Student: The target is bacterial single-stranded DNA-binding protein.

Target sequence: MNQIVLTGNLGADPEIFYSSEGNPVANFNLAFRSGKKKTGWVKVVTFGKMAEVTEKHLHKGARIGITGSLDQQTWENNEGQTRHSYQLIANQIEFIKTDGRGFKEGQQPDDDIPF

Starting binder: SNRDYMERMARMFQTLADIFARMAEGGDPELRELIRDISRAFDAARERGDRAEMQEAFDKMLRLFDRFRRANQ

Predicted starting complex, target first:
């Protein structure tokens, strides 16, 4: 069983790449609460319908609920060192309405990231 | 810049290819070989700085991946 469920906010606008036919693939970093005063970060990768949703609707500071699979990528850097990274392959994304207190550029009411 | 774009495209391509290869493990050997062939074509295009051929390889990989996902729903 490989399933992750999180809520969080986008830290920046999604990075989007297109096929020549106009079909997107997108990724973004999601800020989530990992402890009492601790923010965790996970890269989210989206394909197909979820990439279309991301392209059309998600922006810096957007608050979402997400389900997906945890994926580990292993690669070798330019110095020949083995590196590991983790990402969430999105399965379902739900928008979470906010009272206008979502992350906004240049304004932070109490903390760096609203939770 | 074109260099910055090519680096980001290469990272996204690698992410797509790695995810796809893991999903195709233990499956059709012809599919696994095709994934590798497309990946090699992308790498060769990247070494030449050929953005159009990089895009073509990306398109092929994404189309193949979409067909795979639909077949394995």
């Amino acid at each position: 069983m490989n399933q992750i469920v999180l809520t969080g906010n986008l830290g920046a606008d999604p990075e989007i790449f297109y096929s020549s036919e106009g079909n997107p693939v997108a990724n973004f970093n999601l800020a989530f609460r990992s402890g009492k005063k601790k923010t965790g970060w996970v890269k989210v990768v989206t394909f197909g319908k979820m990439a279309e949703v991301t392209e059309k609707h998600l922006h810096k500071g957007a608050r979402i609920g997400i389900t997906g699979s945890l994926d580990q990528q292993t690669w070798e850097n330019n110095e020949g060192q083995t590196r590991h990274s983790y990402q969430l392959i999105a399965n379902q994304i739900e928008f979470i309405k906010t009272d206008g207190r979502g992350f906004k550029e240049g304004q932070q009411p109490d903390d760096d990231i609203p939770f | 810049s074109n260099r910055d774009y090519m680096e980001r495209m290469a990272r996204m391509f690698q992410t797509l290819a790695d995810i796809f290869a893991r999903m195709a493990e233990g499956g059709d050997p012809e599919l696994r070989e095709l994934i590798r062939d497309i990946s090699r074509a992308f790498d060769a295009a990247r070494e030449r700085g050929d953005r159009a051929e990089m895009q073509e390889a990306f398109d092929k990989m994404l189309r193949l991946f979409d067909r795979f996902r639909r077949a394995n729903q």

All structures and binding outcomes here are computed, not measured.

The first step is D59E. Binder D59, on helix 3, touches target S19 and hydrogen-bonds to the side chain and backbone of S20. What happens?

Tutor: Predicted binding is far weaker, and the model finds no reliable placement for the binder. The charge is unchanged, so the extra methylene probably pushes the carboxylate out of hydrogen-bonding position.

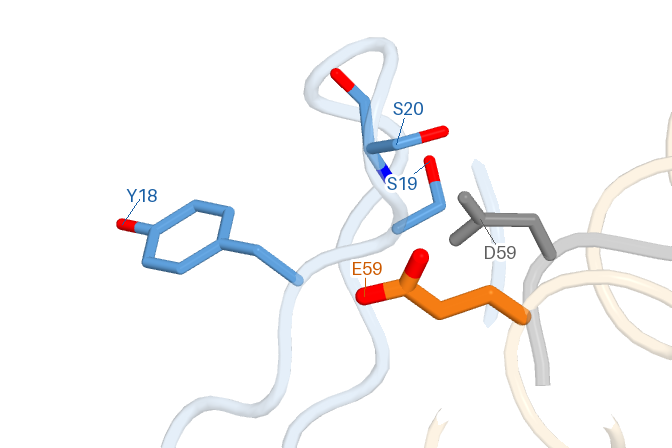
D59E near target Y18, S19 and S20, with the old side chain gray, the new orange and target residues blue. In every panel, a dashed line is a polar contact in that particular model; the text follows the consensus of the predictions, so the two can differ.

Student: What about F58E? This helix 3 ring lies against target F17, Y18, S19 and V25.

Tutor: The design is far inferior by the score, again without a dependable pose. Glutamate likely puts a charge where the target offers mostly nonpolar packing.

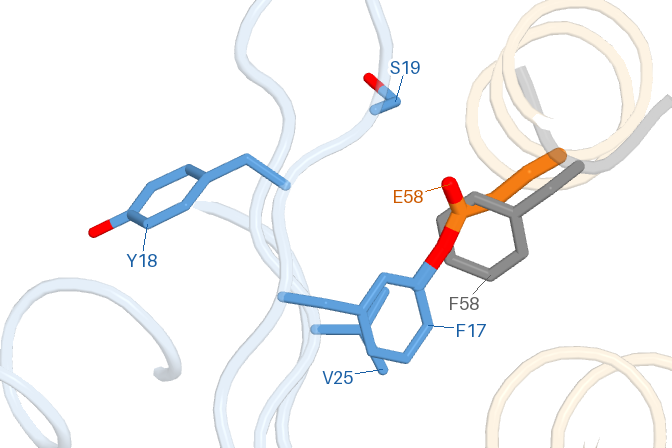
F58E beside target F17, Y18, S19 and V25.

Student: On helix 1, M12 contacts target F17, V25, A26 and N27. How does M12Y fare?

Tutor: It performs about equally in silico, so methionine stays. The binder shifts, with tyrosine meeting target F17, V25, V45 and F47 and hydrogen-bonding to N27. Contacts gained and lost elsewhere may cancel out.

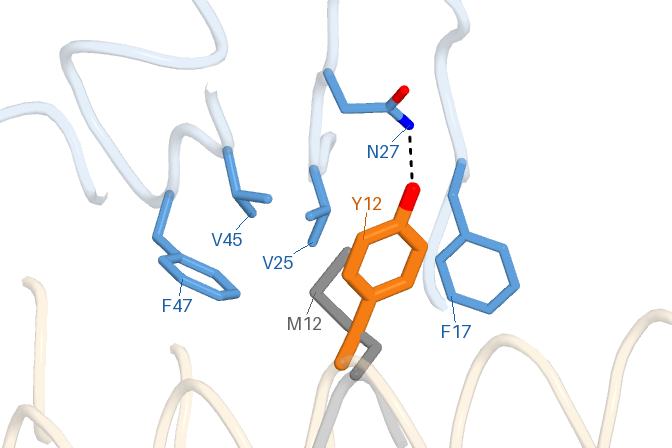
M12Y with target F17, V25, N27, V45 and F47, the old binder overlaid on the new pose.

Student: And D59N, which removes the charge facing target S19 and S20?

Tutor: That is expected to be a much weaker binder. Asparagine keeps the bond to the backbone of target S20 but loses the one to its hydroxyl, suggesting that this site needs a carboxylate as well as the proper length.

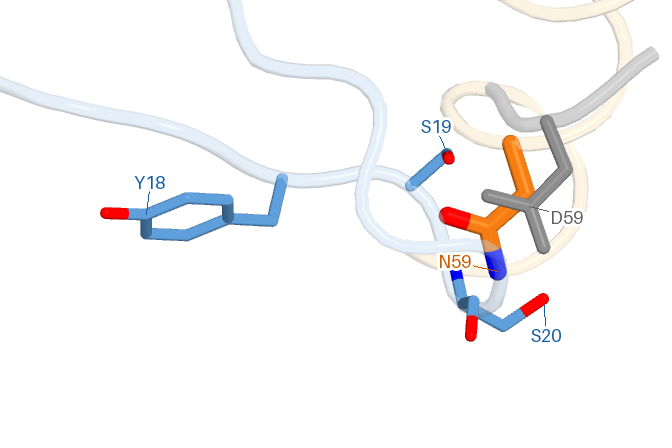
D59N beside target Y18, S19 and S20.

Student: F65 on helix 3 rests against target F47. What does F65R do?

Tutor: Predicted binding hardly changes, and phenylalanine stays. Arginine still contacts target F47, perhaps because its long chain and flat end can substitute for a ring.

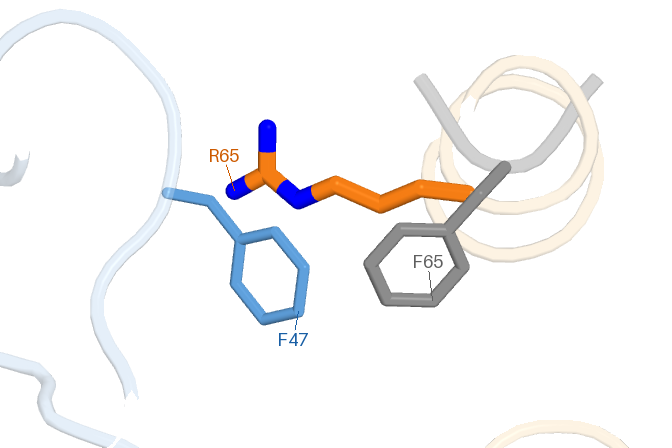
F65R beside target F47.

Student: R22 on helix 1 forms a salt bridge with target D71 and a hydrogen bond to the Q72 backbone. What about R22N?

Tutor: It outperforms the starting design in silico and becomes the current lead. Asparagine hydrogen-bonds to both of the same partners. A shorter side chain may give up less freedom of motion in making those bonds.

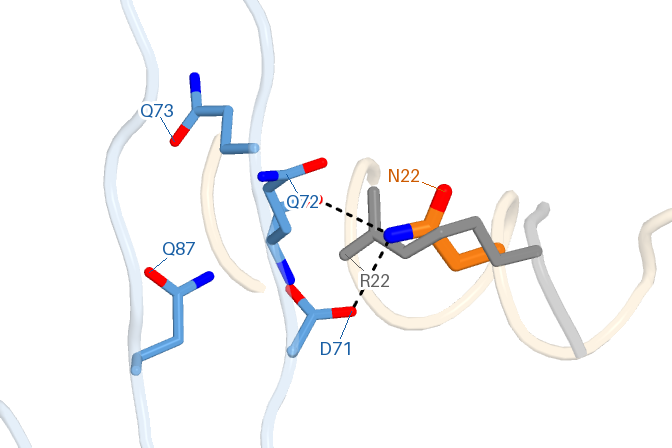
R22N among target D71, Q72, Q73 and Q87.

Student: In that lead, I19 on helix 1 touches target V45, F47 and I89. How does I19T compare?

Tutor: Predicted binding is stronger, so the current lead now carries I19T+R22N. Threonine still meets target F47 and I89 and adds a hydrogen bond to Q87. Its methyl and hydroxyl seem suited to this border between nonpolar and polar surface.

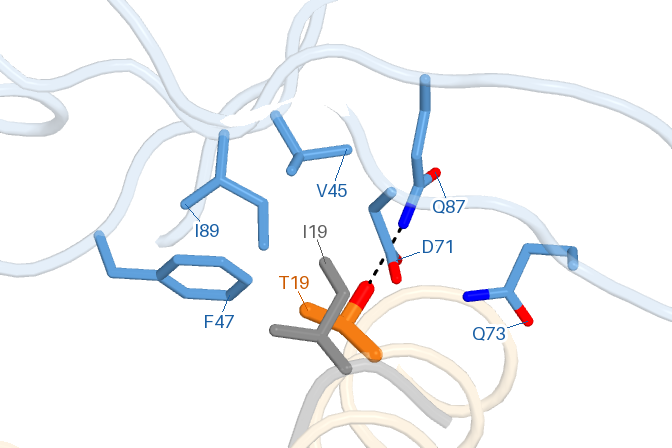
I19T among target V45, F47, Q87 and I89.

Student: D59K reverses the charge on the residue bonded to target S20. What follows?

Tutor: By the model, it is less likely to bind than the current lead. Lysine only grazes target N23, and the binder shifts. Binder Y5 gains bonds to the target backbone at Y18 and S19, which apparently do not make up for losing S20.

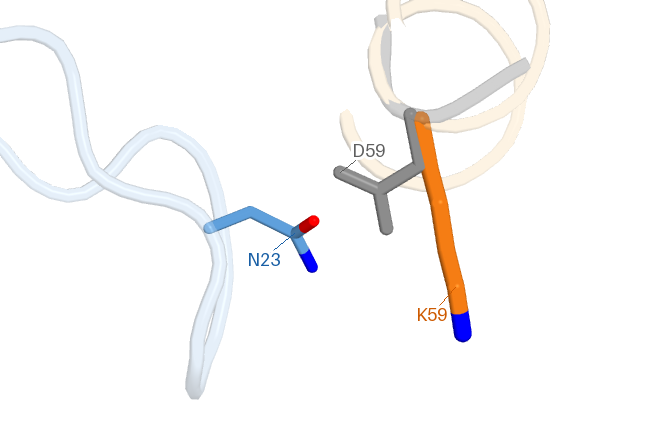
D59K near target N23, the old binder overlaid on the new pose.

Student: What if N22G removes the side chain that bonds to target D71 and Q72?

Tutor: The design underperforms by a wide margin in silico. Glycine makes no lasting contact, and the bond from binder T19 to target Q87 also disappears. These losses probably explain it, and glycine may also loosen the helix.

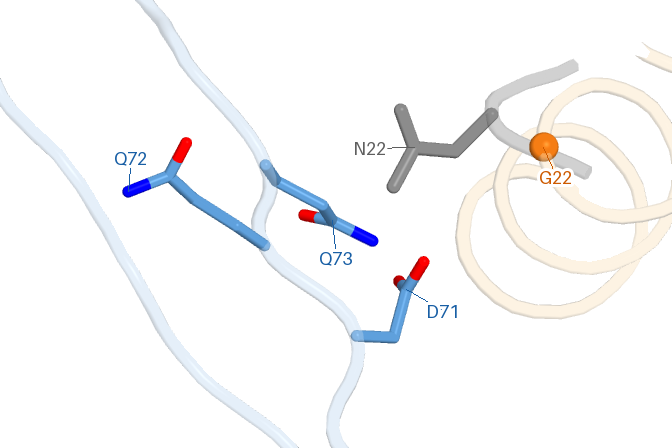
N22G beside target D71, Q72 and Q73.

Student: R69 on helix 3 leans on target F47. How does the substitution R69V do?

Tutor: It is level by the score, so the current lead stands. Valine has no consistent target contact, which suggests that arginine contributes little here.

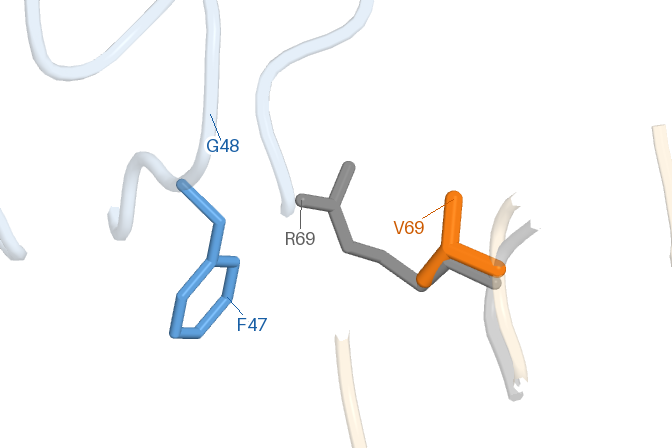
R69V near target F47 and G48.

Student: And F65I, a helical turn away, where the ring also meets target F47?

Tutor: Predicted binding is much weaker. Isoleucine still touches F47, so that contact alone does not explain it. Binder M12 loses target E15 and I16, and binder M23 loses I89. Perhaps a short, branched side chain seats the helices differently than phenylalanine or arginine does.

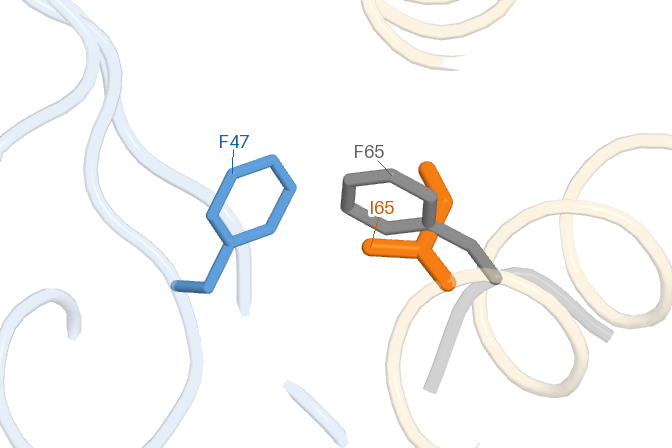
F65I beside target F47.

Student: T15 on helix 1 hydrogen-bonds to target K43 and touches V45. What comes of T15E?

Tutor: It is inferior to the current lead by the score. Yet glutamate keeps the V45 contact, forms a salt bridge with K43 and bonds to target Q87. Stripping water from its charge may cost more than these interactions return.

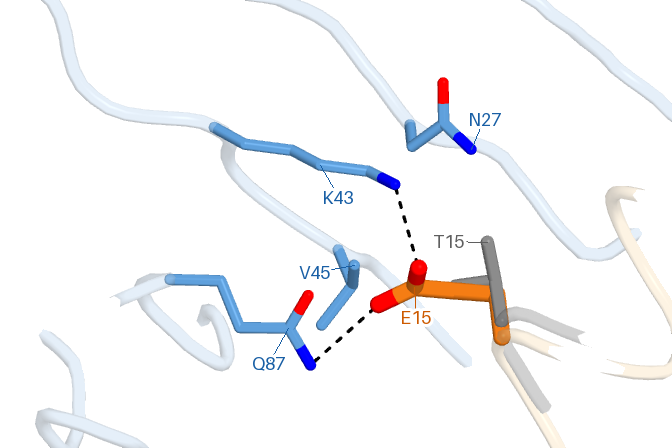
T15E among target N27, K43, V45 and Q87.

Student: Binder M12 now spans target E15, I16, F17, V25 and A26. What does M12G do?

Tutor: The model makes it far less likely to bind. Glycine scarcely reaches target F17 and V25, and binder Y5, M9 and F58 all lose contact with F17. Bulk here, from methionine or tyrosine, seems to support the whole cluster.

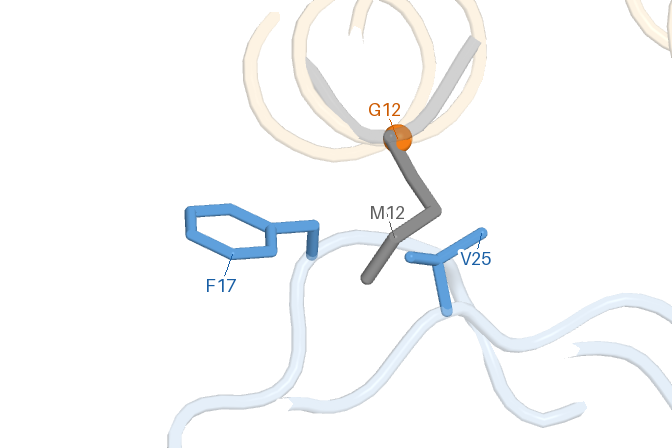
M12G near target F17 and V25, the old binder overlaid on the new pose.

Student: The next step is T19Y, replacing the threonine that touches target F47 and I89 and bonds to Q87. The result?

Tutor: A far weaker binder is expected. Tyrosine lies against target F47, D71 and I89 but lacks the Q87 bond, and binder N22 loses its bond to D71. The large ring probably crowds this polar network.

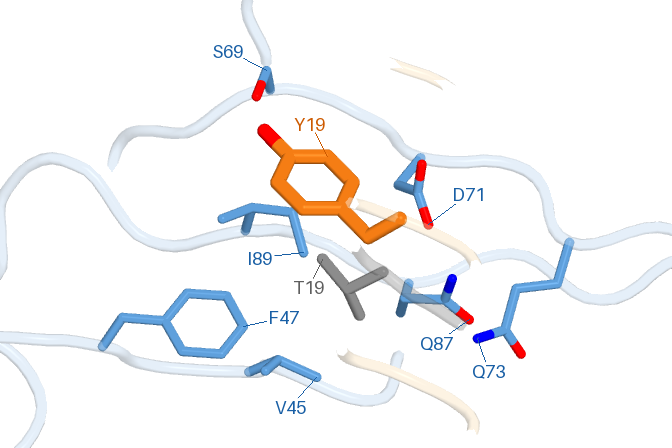
T19Y among target F47, D71, Q87 and I89.

Student: In the current lead, F58 contacts target F17 and S19. How about F58L?

Tutor: It underperforms severely in silico. Leucine holds no stable contact with the target. Taken with F58E, this suggests that the position needs the reach and broad face of a ring, beyond being nonpolar.

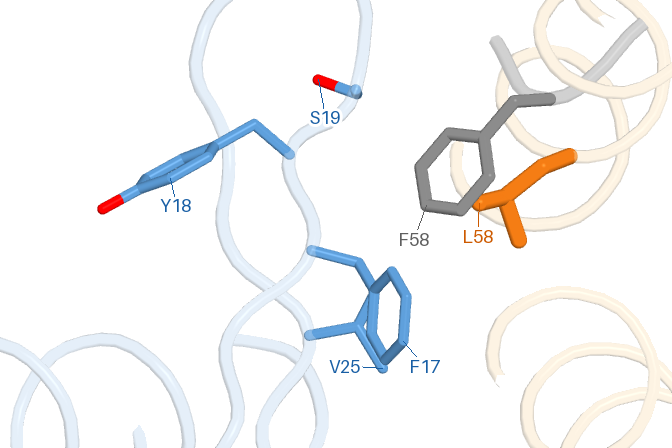
F58L beside target F17, Y18, S19 and V25.

Student: What happens when R69Q replaces the arginine touching target F47?

Tutor: Predicted binding is essentially unchanged, and arginine stays. Like valine, glutamine makes no persistent contact, again implying that this one is dispensable.

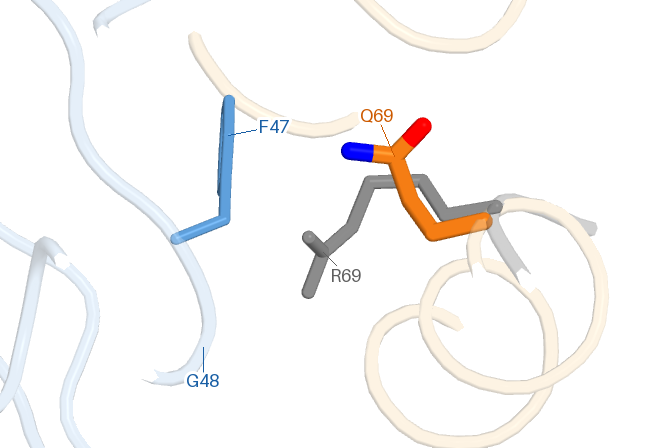
R69Q near target F47 and G48.

Student: Y5 on helix 1 sits against target F17. What about Y5F?

Tutor: The two are comparable by the score, so the substitution is not kept. Phenylalanine preserves the contact, and the hydroxyl appears unnecessary in this pose.

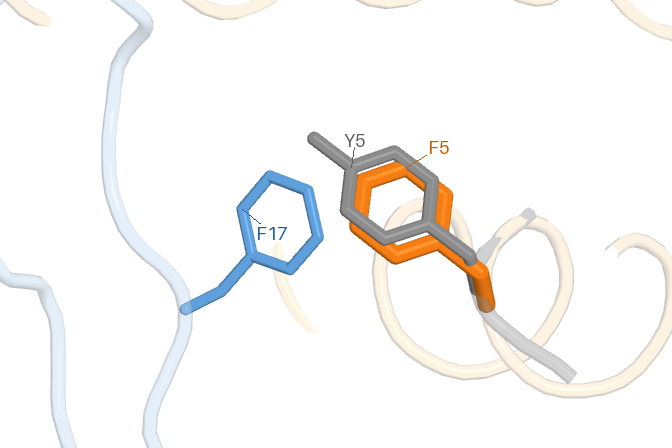
Y5F beside target F17.

Student: And T15I, at the threonine that bonds to target K43 and touches V45?

Tutor: It is about as likely to bind, by the model, and threonine stays. Isoleucine fits against target N27, K43 and V45, so added packing may offset the lost hydrogen bond.

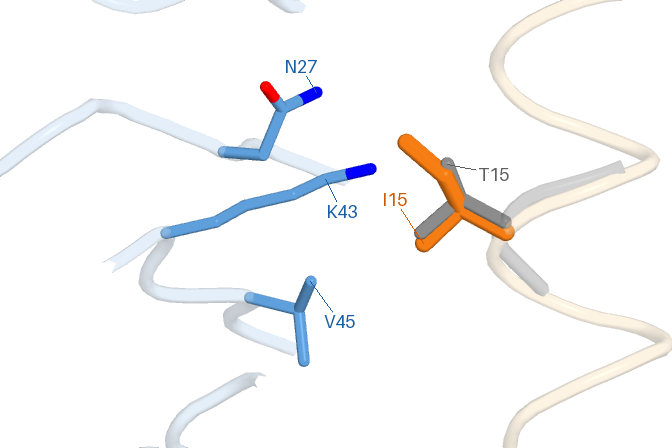
T15I beside target N27, K43 and V45.

Student: Which design is best overall?

Tutor: The one carrying I19T+R22N. Its predicted binding is far stronger than the starting design's, and its interface is modelled with confidence.

Final binder: SNRDYMERMARMFQTLADTFANMAEGGDPELRELIRDISRAFDAARERGDRAEMQEAFDKMLRLFDRFRRANQ

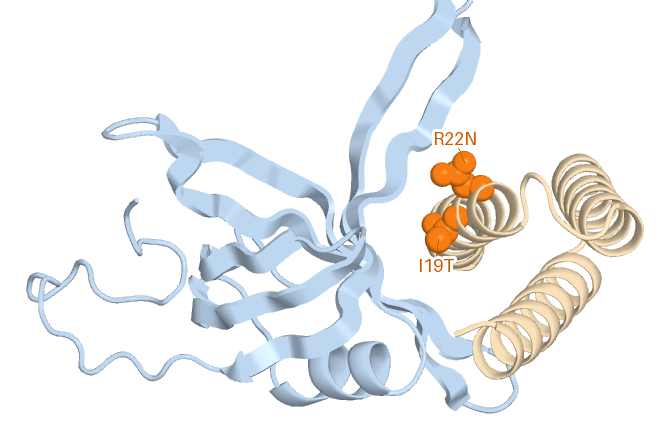
The whole final complex, target pale blue and binder pale orange, with the I19T+R22N side chains as orange spheres.

Student: So what does this target want from a binder?

Tutor: The predictions favor bulky packing around target F17 and V25, supplied by phenylalanine at binder position 58 and methionine or tyrosine at 12. Against target F47, they favor phenylalanine or arginine at 65. Around this packing they prefer short polar side chains: aspartate at 59 for target S20, threonine at 19 for target Q87, and asparagine at 22 for target D71 and the Q72 backbone.

Other binder positions look more tolerant. Position 5 accepts tyrosine or phenylalanine, 15 accepts threonine or isoleucine, and 69 need not touch the target.

The predictions argue against glycine at 12 or 22, glutamate at 15, tyrosine at 19, leucine or glutamate at 58, and isoleucine at 65. At 59 they disfavor lysine and even aspartate's closest relatives, glutamate and asparagine.